# Editing a minibinder against a MaoC-like protein

The target is a MaoC-like domain-containing protein from Rhodobacterales, possibly one domain of a longer chain.

Target sequence: MTRFPDTAHGPISADDMALWCDLLADDNQIHLSRDAAAAAGFGPNRVNPGPANLAYLISAMMAADPDGDVSRIDAQFLGNVVEGDTVIARDEGDHAALYRAGDDLPVVKVRR

The site combines a strand (R72 to F77), neighbouring loops and a helical surface that includes L23, L24, P51, L54, A55, I58 and M62. The binder has 71 residues and meets this site mainly with its first strand and first helix.

Starting binder: MIPTARIEVDPDGNLLVVVDDEDRKGAKTIARPALLFYERYAAKRGKEAEVREVIEQPGRLIVRAALVPPQ

The two are predicted to dock like this:
């Protein structure tokens, strides 16, 4: 198995989140409206779609797997990412995880 | 319960995705990255991905897909 290097995405913008919502057919307003995010208890920033967070981690894993040897991914969705965050995908050996920059609690965890 | 997704390709190249999410709207959107993964998996093998089955259950979504020859 190939270990991947720390891989950053972001800072996550409103345009990025709108694109993801279009791709996902996800009209939940916490991703698109700061007022909606605040009303739902997440404010003041919009919340990134959870599936986008998984996609950042999978993308790093696949970039480091040119032969396509990965055949299993078990993911847990543990936390939220908001607009303005940078996230870091890390290979930690027996698992991989996505972190908000400066935070030591993973927002997504994956086992292979 | 913590939302989870299991993405698994068997030795014949068939995909199984199981998403457990008690908010059923989230289950559909969580399955999308799994299909993106599988499309890339198929492309690396000179194949295309074809969804065969989508099963919706309380708090769970199951997706099956297979490799097919390119056009």
């Amino acid at each position: 198995m190939t270990r991947f290097p720390d891989t950053a995405h972001g800072p996550i913008s409103a345009d990025d989140m709108a694109l993801w919502c279009d791709l996902l057919a996800d009209d939940n307003q916490i991703h698109l409206s700061r007022d909606a995010a605040a009303a739902a208890g997440f404010g003041p920033n919009r919340v990134n779609p959870g599936p986008a967070n998984l996609a950042y981690l999978i993308s790093a894993m696949m970039a480091a797997d040119p032969d396509g040897d990965v055949s299993r991914i078990d993911a847990q969705f543990l936390g939220n990412v908001v607009e303005g965050d940078t996230v870091i995908a890390r290979d930690e050996g027996d698992h991989a995880a996505l972190y908000r920059a400066g935070d030591d609690l993973p927002v997504v965890k994956v086992r292979r | 319960m913590i939302p989870t997704a299991r993405i698994e390709v068997d030795p014949d190249g068939n995909l199984l995705v199981v998403v457990d999410d008690e908010d059923r709207k989230g289950a559909k959107t969580i399955a999308r990255p799994a299909l993106l993964f599988y499309e890339r998996y198929a492309a690396k093998r000179g194949k295309e991905a074809e969804v065969r089955e989508v099963i919706e259950q309380p708090g769970r979504l199951i997706v099956r897909a297979a490799l097919v020859p390119p056009q």

All structures and binding changes here are computed predictions, not observations. Each variant edits the binder and is compared with the parent sequence, the best design up to that point.

## F37->L + R45->K

Does predicted binding rise after F37->L + R45->K?

Result: No, it falls sharply, and no reliable pose emerges. In the parent's helix, F37 lies against target I58, M62, V70 and I73, while R45 hydrogen-bonds to the target's G68 backbone. Both replacements are smaller and may fall short of these partners.

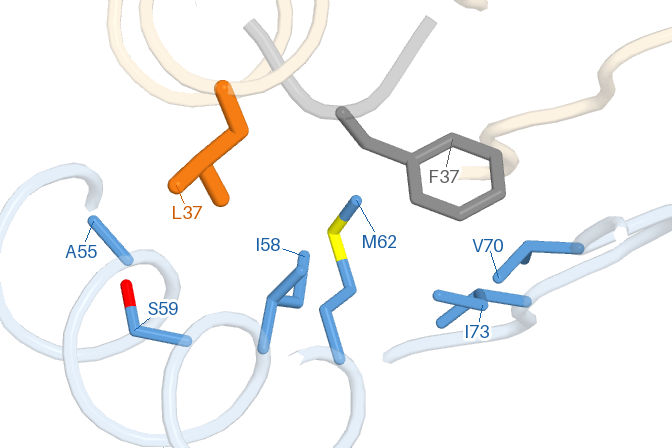
F37->L near target I58, M62, V70 and I73, with the old side chain gray, the new one orange and target residues blue. Here and below, any dashes link polar atoms that lie close in one sampled model; the text counts only contacts that most of the models share.

## A5->Y + E8->K

Is A5->Y + E8->K expected to enhance or reduce affinity?

Result: It is expected to reduce it greatly, leaving the binding mode uncertain. The parent's strand pairs with target A75 through the A5 backbone, and its E8 forms a salt bridge with target R72. Tyrosine may crowd the paired strands, and lysine cannot make that bridge.

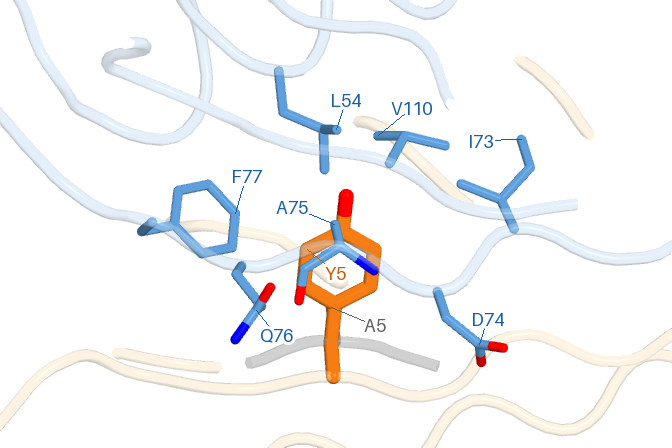
A5->Y, laid onto the parent's pose, near target L54, A75 and F77.

## I7->T + R45->K

Does I7->T + R45->K make a better predicted binder?

Result: No, a far worse one, with no dependable placement. Binder I7 meets target I73 through both a backbone hydrogen bond and nonpolar packing. Threonine suits strands but is smaller and more polar, which could weaken that packing. The binder's R45 bond to target G68 is also at stake.

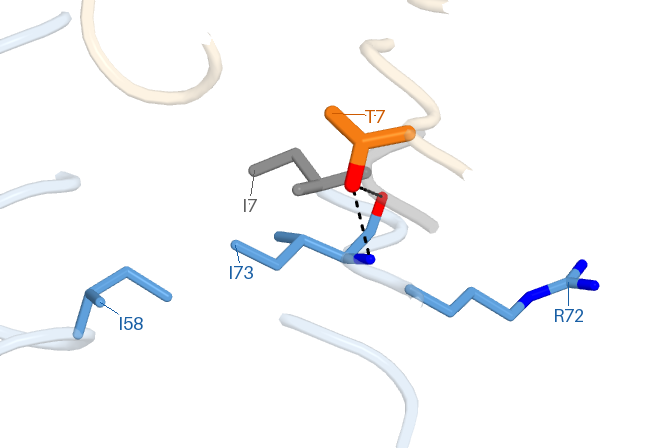
I7->T near target I58, R72 and I73.

## T29->I + R45->K

Should T29->I + R45->K keep, gain or lose binding?

Result: It is predicted to lose binding. Binder position 29, in the helix, keeps target D26 but trades L24 for P51, and K45 finds no lasting partner. Binder F37 gains target A55, but packing on target I73 and the R40 contact with target M62 disappear. Since a pose survives R45->K here, its earlier companion edits look more suspect.

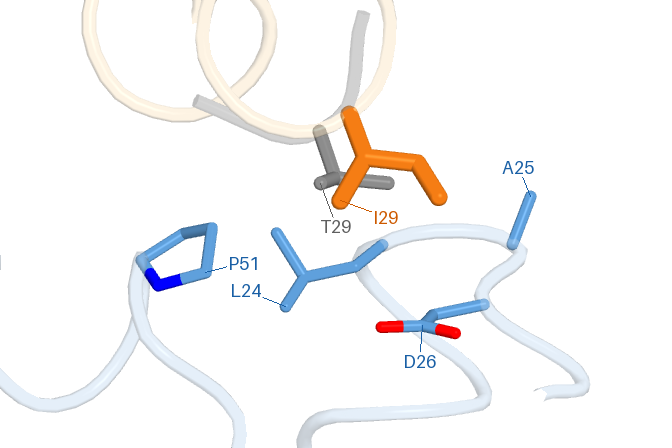
T29->I near target L24, D26 and P51.

## I7->L + K44->A

How does I7->L + K44->A change predicted affinity?

Result: It probably lowers it. Binder L7 keeps both the backbone bond and the packing with target I73. In the helix, A44 loses the lysine's contact with target P66, and T29 leaves target D26. Either those losses or leucine's weaker preference for strands could be responsible.

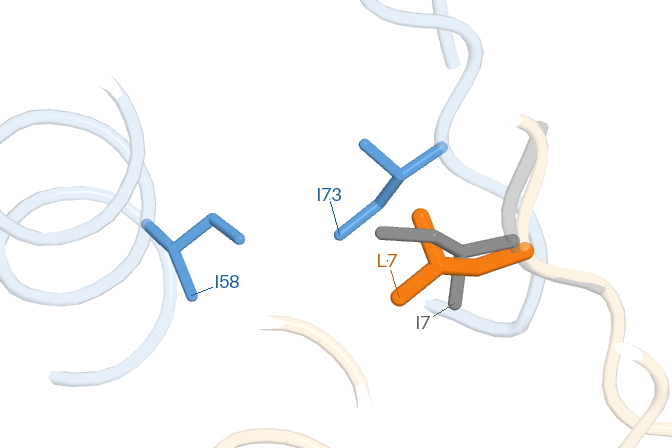
I7->L near target I58 and I73.

## V9->A + F37->M

Does computed binding rise after V9->A + F37->M?

Result: No, it drops steeply, and the pose is unresolved. The parent's V9 pairs with the backbone of target S71 and rests against that residue. Alanine offers less surface and favors strands less, while methionine replaces the binder's F37 ring with a flexible chain. Their effects cannot be separated here.

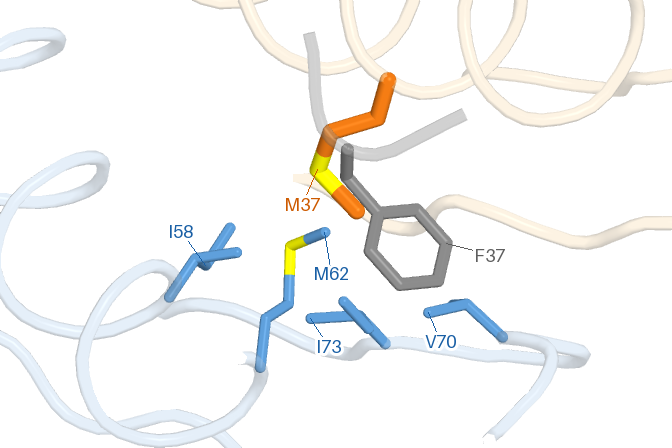
F37->M near target I58, M62, V70 and I73.

## A5->F + R45->T

Is A5->F + R45->T expected to enhance or reduce affinity?

Result: A large reduction is expected, without a trustworthy pose. A ring at binder position 5 again accompanies a loss, suggesting little room beside target A75. Threonine at binder position 45 may also be too short to reach target G68.

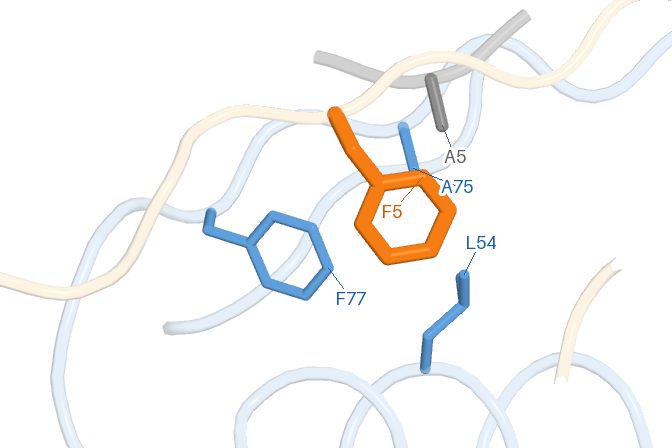
A5->F near target L54, A75 and F77.

## E22->P + P33->L

Does E22->P + P33->L make a better predicted binder?

Result: Yes, a far better one, and it becomes the parent sequence. Binder L33 keeps the proline's contacts with target P51 and L54 and adds A55. Leucine plausibly fills this nonpolar patch better while restoring a backbone hydrogen bond within the helix. Binder loop position 22 has no steady target contact before or after, though it could contribute indirectly.

Binder L36, F37 and Y41 gain target L23, A55 and D69, respectively. Packing on target I73 and the binder's R45 bond to target G68 are lost.

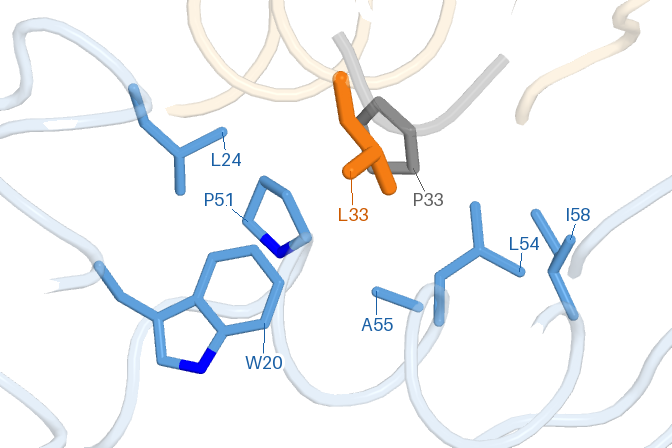
P33->L near target W20, L24, P51, L54 and A55.

## P3->L + L33->D

Should P3->L + L33->D keep, gain or lose binding?

Result: It is predicted to lose a great deal. Binder L3, in the loop before the strand, preserves the backbone bond and packing with target F77. Binder D33 holds on to target P51 but loses L54 and A55. A charge on this nonpolar patch is the likelier cause.

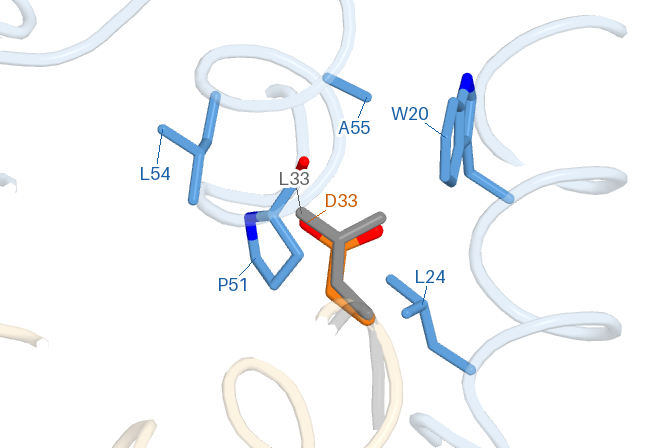
L33->D near target L24, P51, L54 and A55.

## R6->K + F37->M

How does R6->K + F37->M change predicted affinity?

Result: It probably leaves it about unchanged, so the parent stays. Binder K6 keeps a positive charge near target R72. Binder M37 retains target I58 but gives up A55 and M62, at little apparent cost. The earlier loss with methionine may therefore reflect V9->A or the different parent.

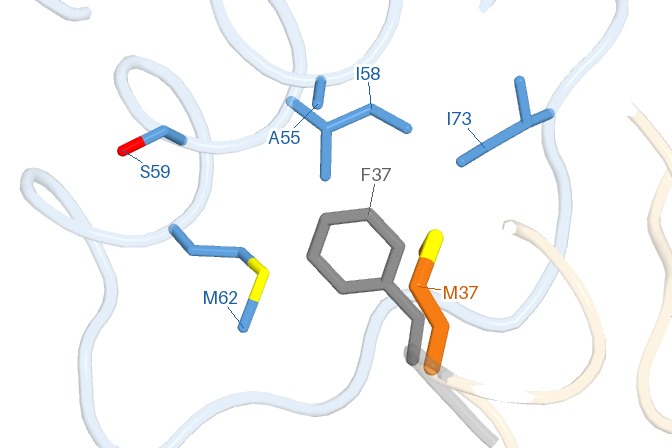
F37->M near target A55, I58 and M62.

## A5->I + L33->N

Does modelled binding rise after A5->I + L33->N?

Result: No, it falls heavily. Binder I5 keeps its backbone pairing and adds packing on target A75 and F77. Binder N33 hydrogen-bonds to the target's P51 backbone but loses L54 and A55. The new contacts apparently cannot offset the lost nonpolar cover, although strain at position 5 remains possible.

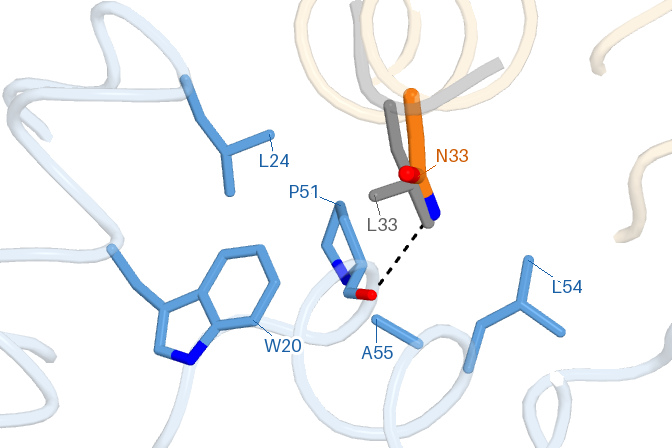
L33->N near target L24, P51, L54 and A55.

## L33->V + F37->W

Is L33->V + F37->W expected to enhance or reduce affinity?

Result: It is expected to reduce it markedly. Binder V33 still touches target P51, L54 and A55, while W37 keeps target I58 and M62 but loses A55. Binder I2 and Y41 leave target L78 and D69. These modest shifts do not explain so large a drop; valine's poorer fit in helices or tryptophan's bulk might.

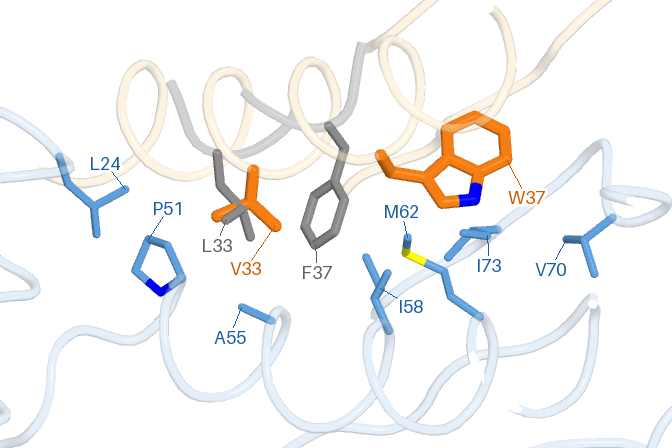
L33->V + F37->W near target P51, A55, I58 and M62.

## P3->T + T29->S

Does P3->T + T29->S make a better predicted binder?

Result: No, it is much the same and is not carried forward. Binder T3 still bonds to and packs against target F77, while S29 keeps target D26 and loses L24. Backbone pairing is open to many side chains, which may explain the tolerance at position 3.

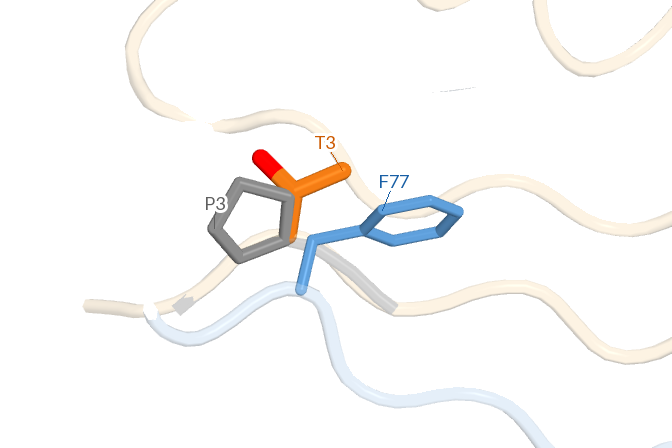
P3->T beside target F77.

## P3->K + E8->Y

Should P3->K + E8->Y keep, gain or lose binding?

Result: It is predicted to keep it about level, so the parent remains. Binder K3 preserves both interactions with target F77. The current parent's E8 simply packs against target R72; Y8 does so too and adds a hydrogen bond. Binder I7 regains packing on target I73, yet these additions bring no clear benefit.

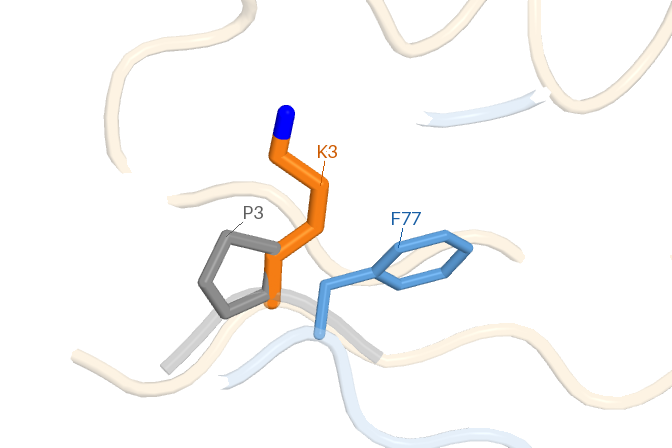
P3->K beside target F77.

## I7->Q + F37->E

How does I7->Q + F37->E change predicted affinity?

Result: It probably lowers it drastically, and no convincing pose remains. The parent's I7 pairs with target I73, and its F37 covers target A55, I58 and M62. Polar and charged replacements would be costly to bury in such nonpolar surroundings.

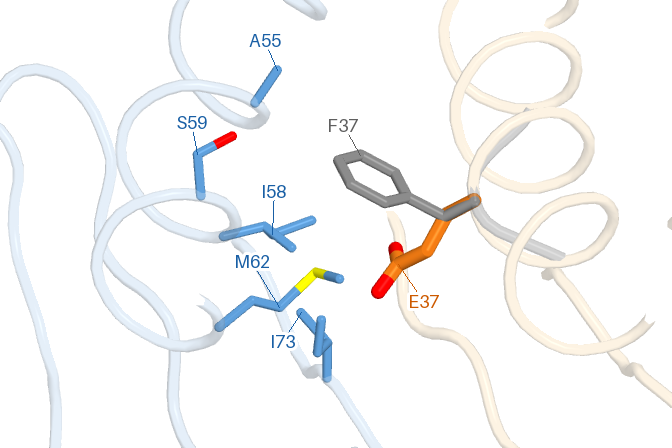
F37->E, laid onto the parent's pose, near target A55, I58 and M62.

## I2->S + I7->D

Does predicted binding rise after I2->S + I7->D?

Result: No, it falls a long way, with no reliable arrangement. Binder I2, in the opening loop, rests on target Q76 and L78, and serine offers them less surface. Aspartate at binder position 7 is a poor strand former and would put charge beside nonpolar target I73. Both could contribute.

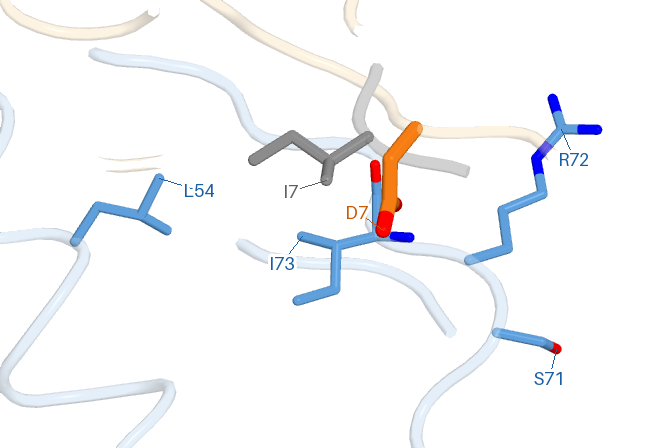
I7->D, laid onto the parent's pose, near target L54, R72 and I73.

## I7->Q + R45->P

Is I7->Q + R45->P expected to enhance or reduce affinity?

Result: A severe reduction is expected, and the pose is uncertain. Glutamine again puts a polar group at the binder strand's pairing with target I73. Proline removes the salt bridge this parent's R45 makes with target D69 and may distort the helix.

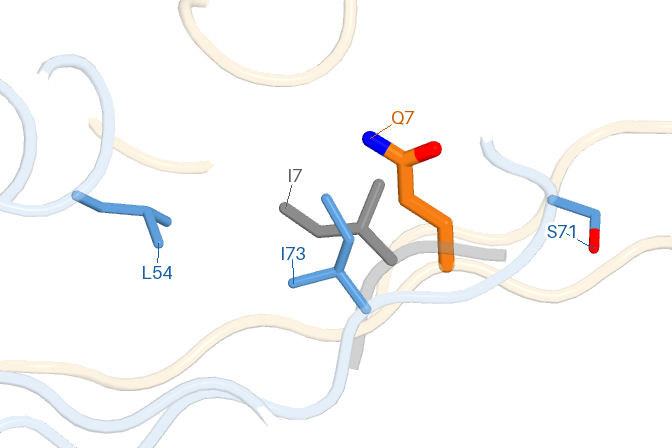
I7->Q, laid onto the parent's pose, near target L54, S71 and I73.

## E8->R + D21->N

Does E8->R + D21->N make a better predicted binder?

Result: Yes, it does, and both edits are kept. Binder R8 still lies against target R72, despite their like charges, and adds a salt bridge with target D74 and a hydrogen bond to the target's I73 backbone. Arginine's reach plausibly helps, though D21->N is not tested separately. That binder loop position has no lasting target contact in either form.

Binder I7 and V9 regain packing on target I73 and S71, and binder K25 forms a salt bridge with target D27. Binder I2 and T29 lose target Q76 and L24.

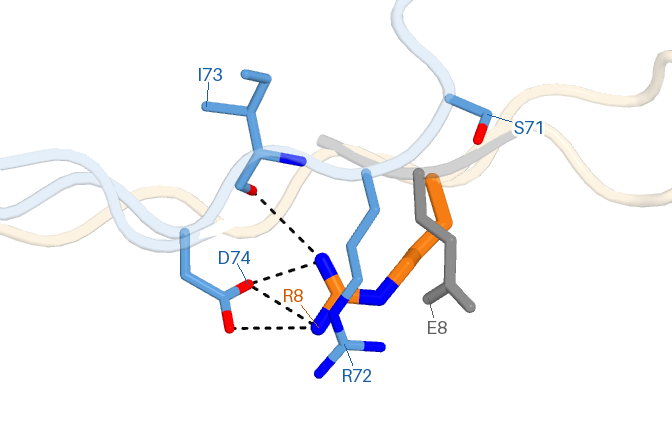
E8->R near target S71, R72, I73 and D74.

## The final design

The best design carries E8->R + D21->N + E22->P + P33->L. It is predicted to bind far better than the starting binder, with a confidently modelled interface.

Final binder: MIPTARIRVDPDGNLLVVVDNPDRKGAKTIARLALLFYERYAAKRGKEAEVREVIEQPGRLIVRAALVPPQ

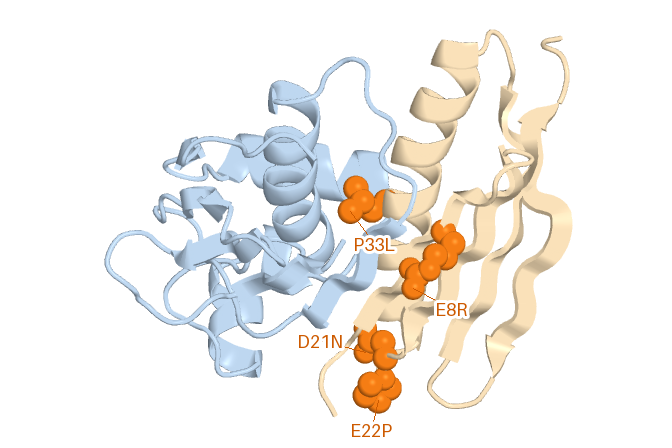
The final complex, with the target pale blue, the binder pale orange and side chains that differ from the start as orange spheres.

## What this target wants

The predictions favor a binder whose backbone at positions 3, 5, 7 and 9 pairs with target F77, A75, I73 and S71. They favor keeping alanine at 5, isoleucine at 7 and valine at 9, while position 3 accepts threonine or lysine. Arginine at 8 can reach target D74.

On the binder's helix, they favor leucine at 33 over target W20, L24, P51, L54 and A55. Phenylalanine at 37 covers target A55, I58 and M62, with methionine tolerated in the L33 background. Binder K25 supplies positive charge to target D27, as K44 and R45 do to target D69.

The predictions discourage polar or charged side chains at binder positions 7, 33 and 37, and bulky ones at 5. Because every edit comes paired with another, these preferences remain inferences.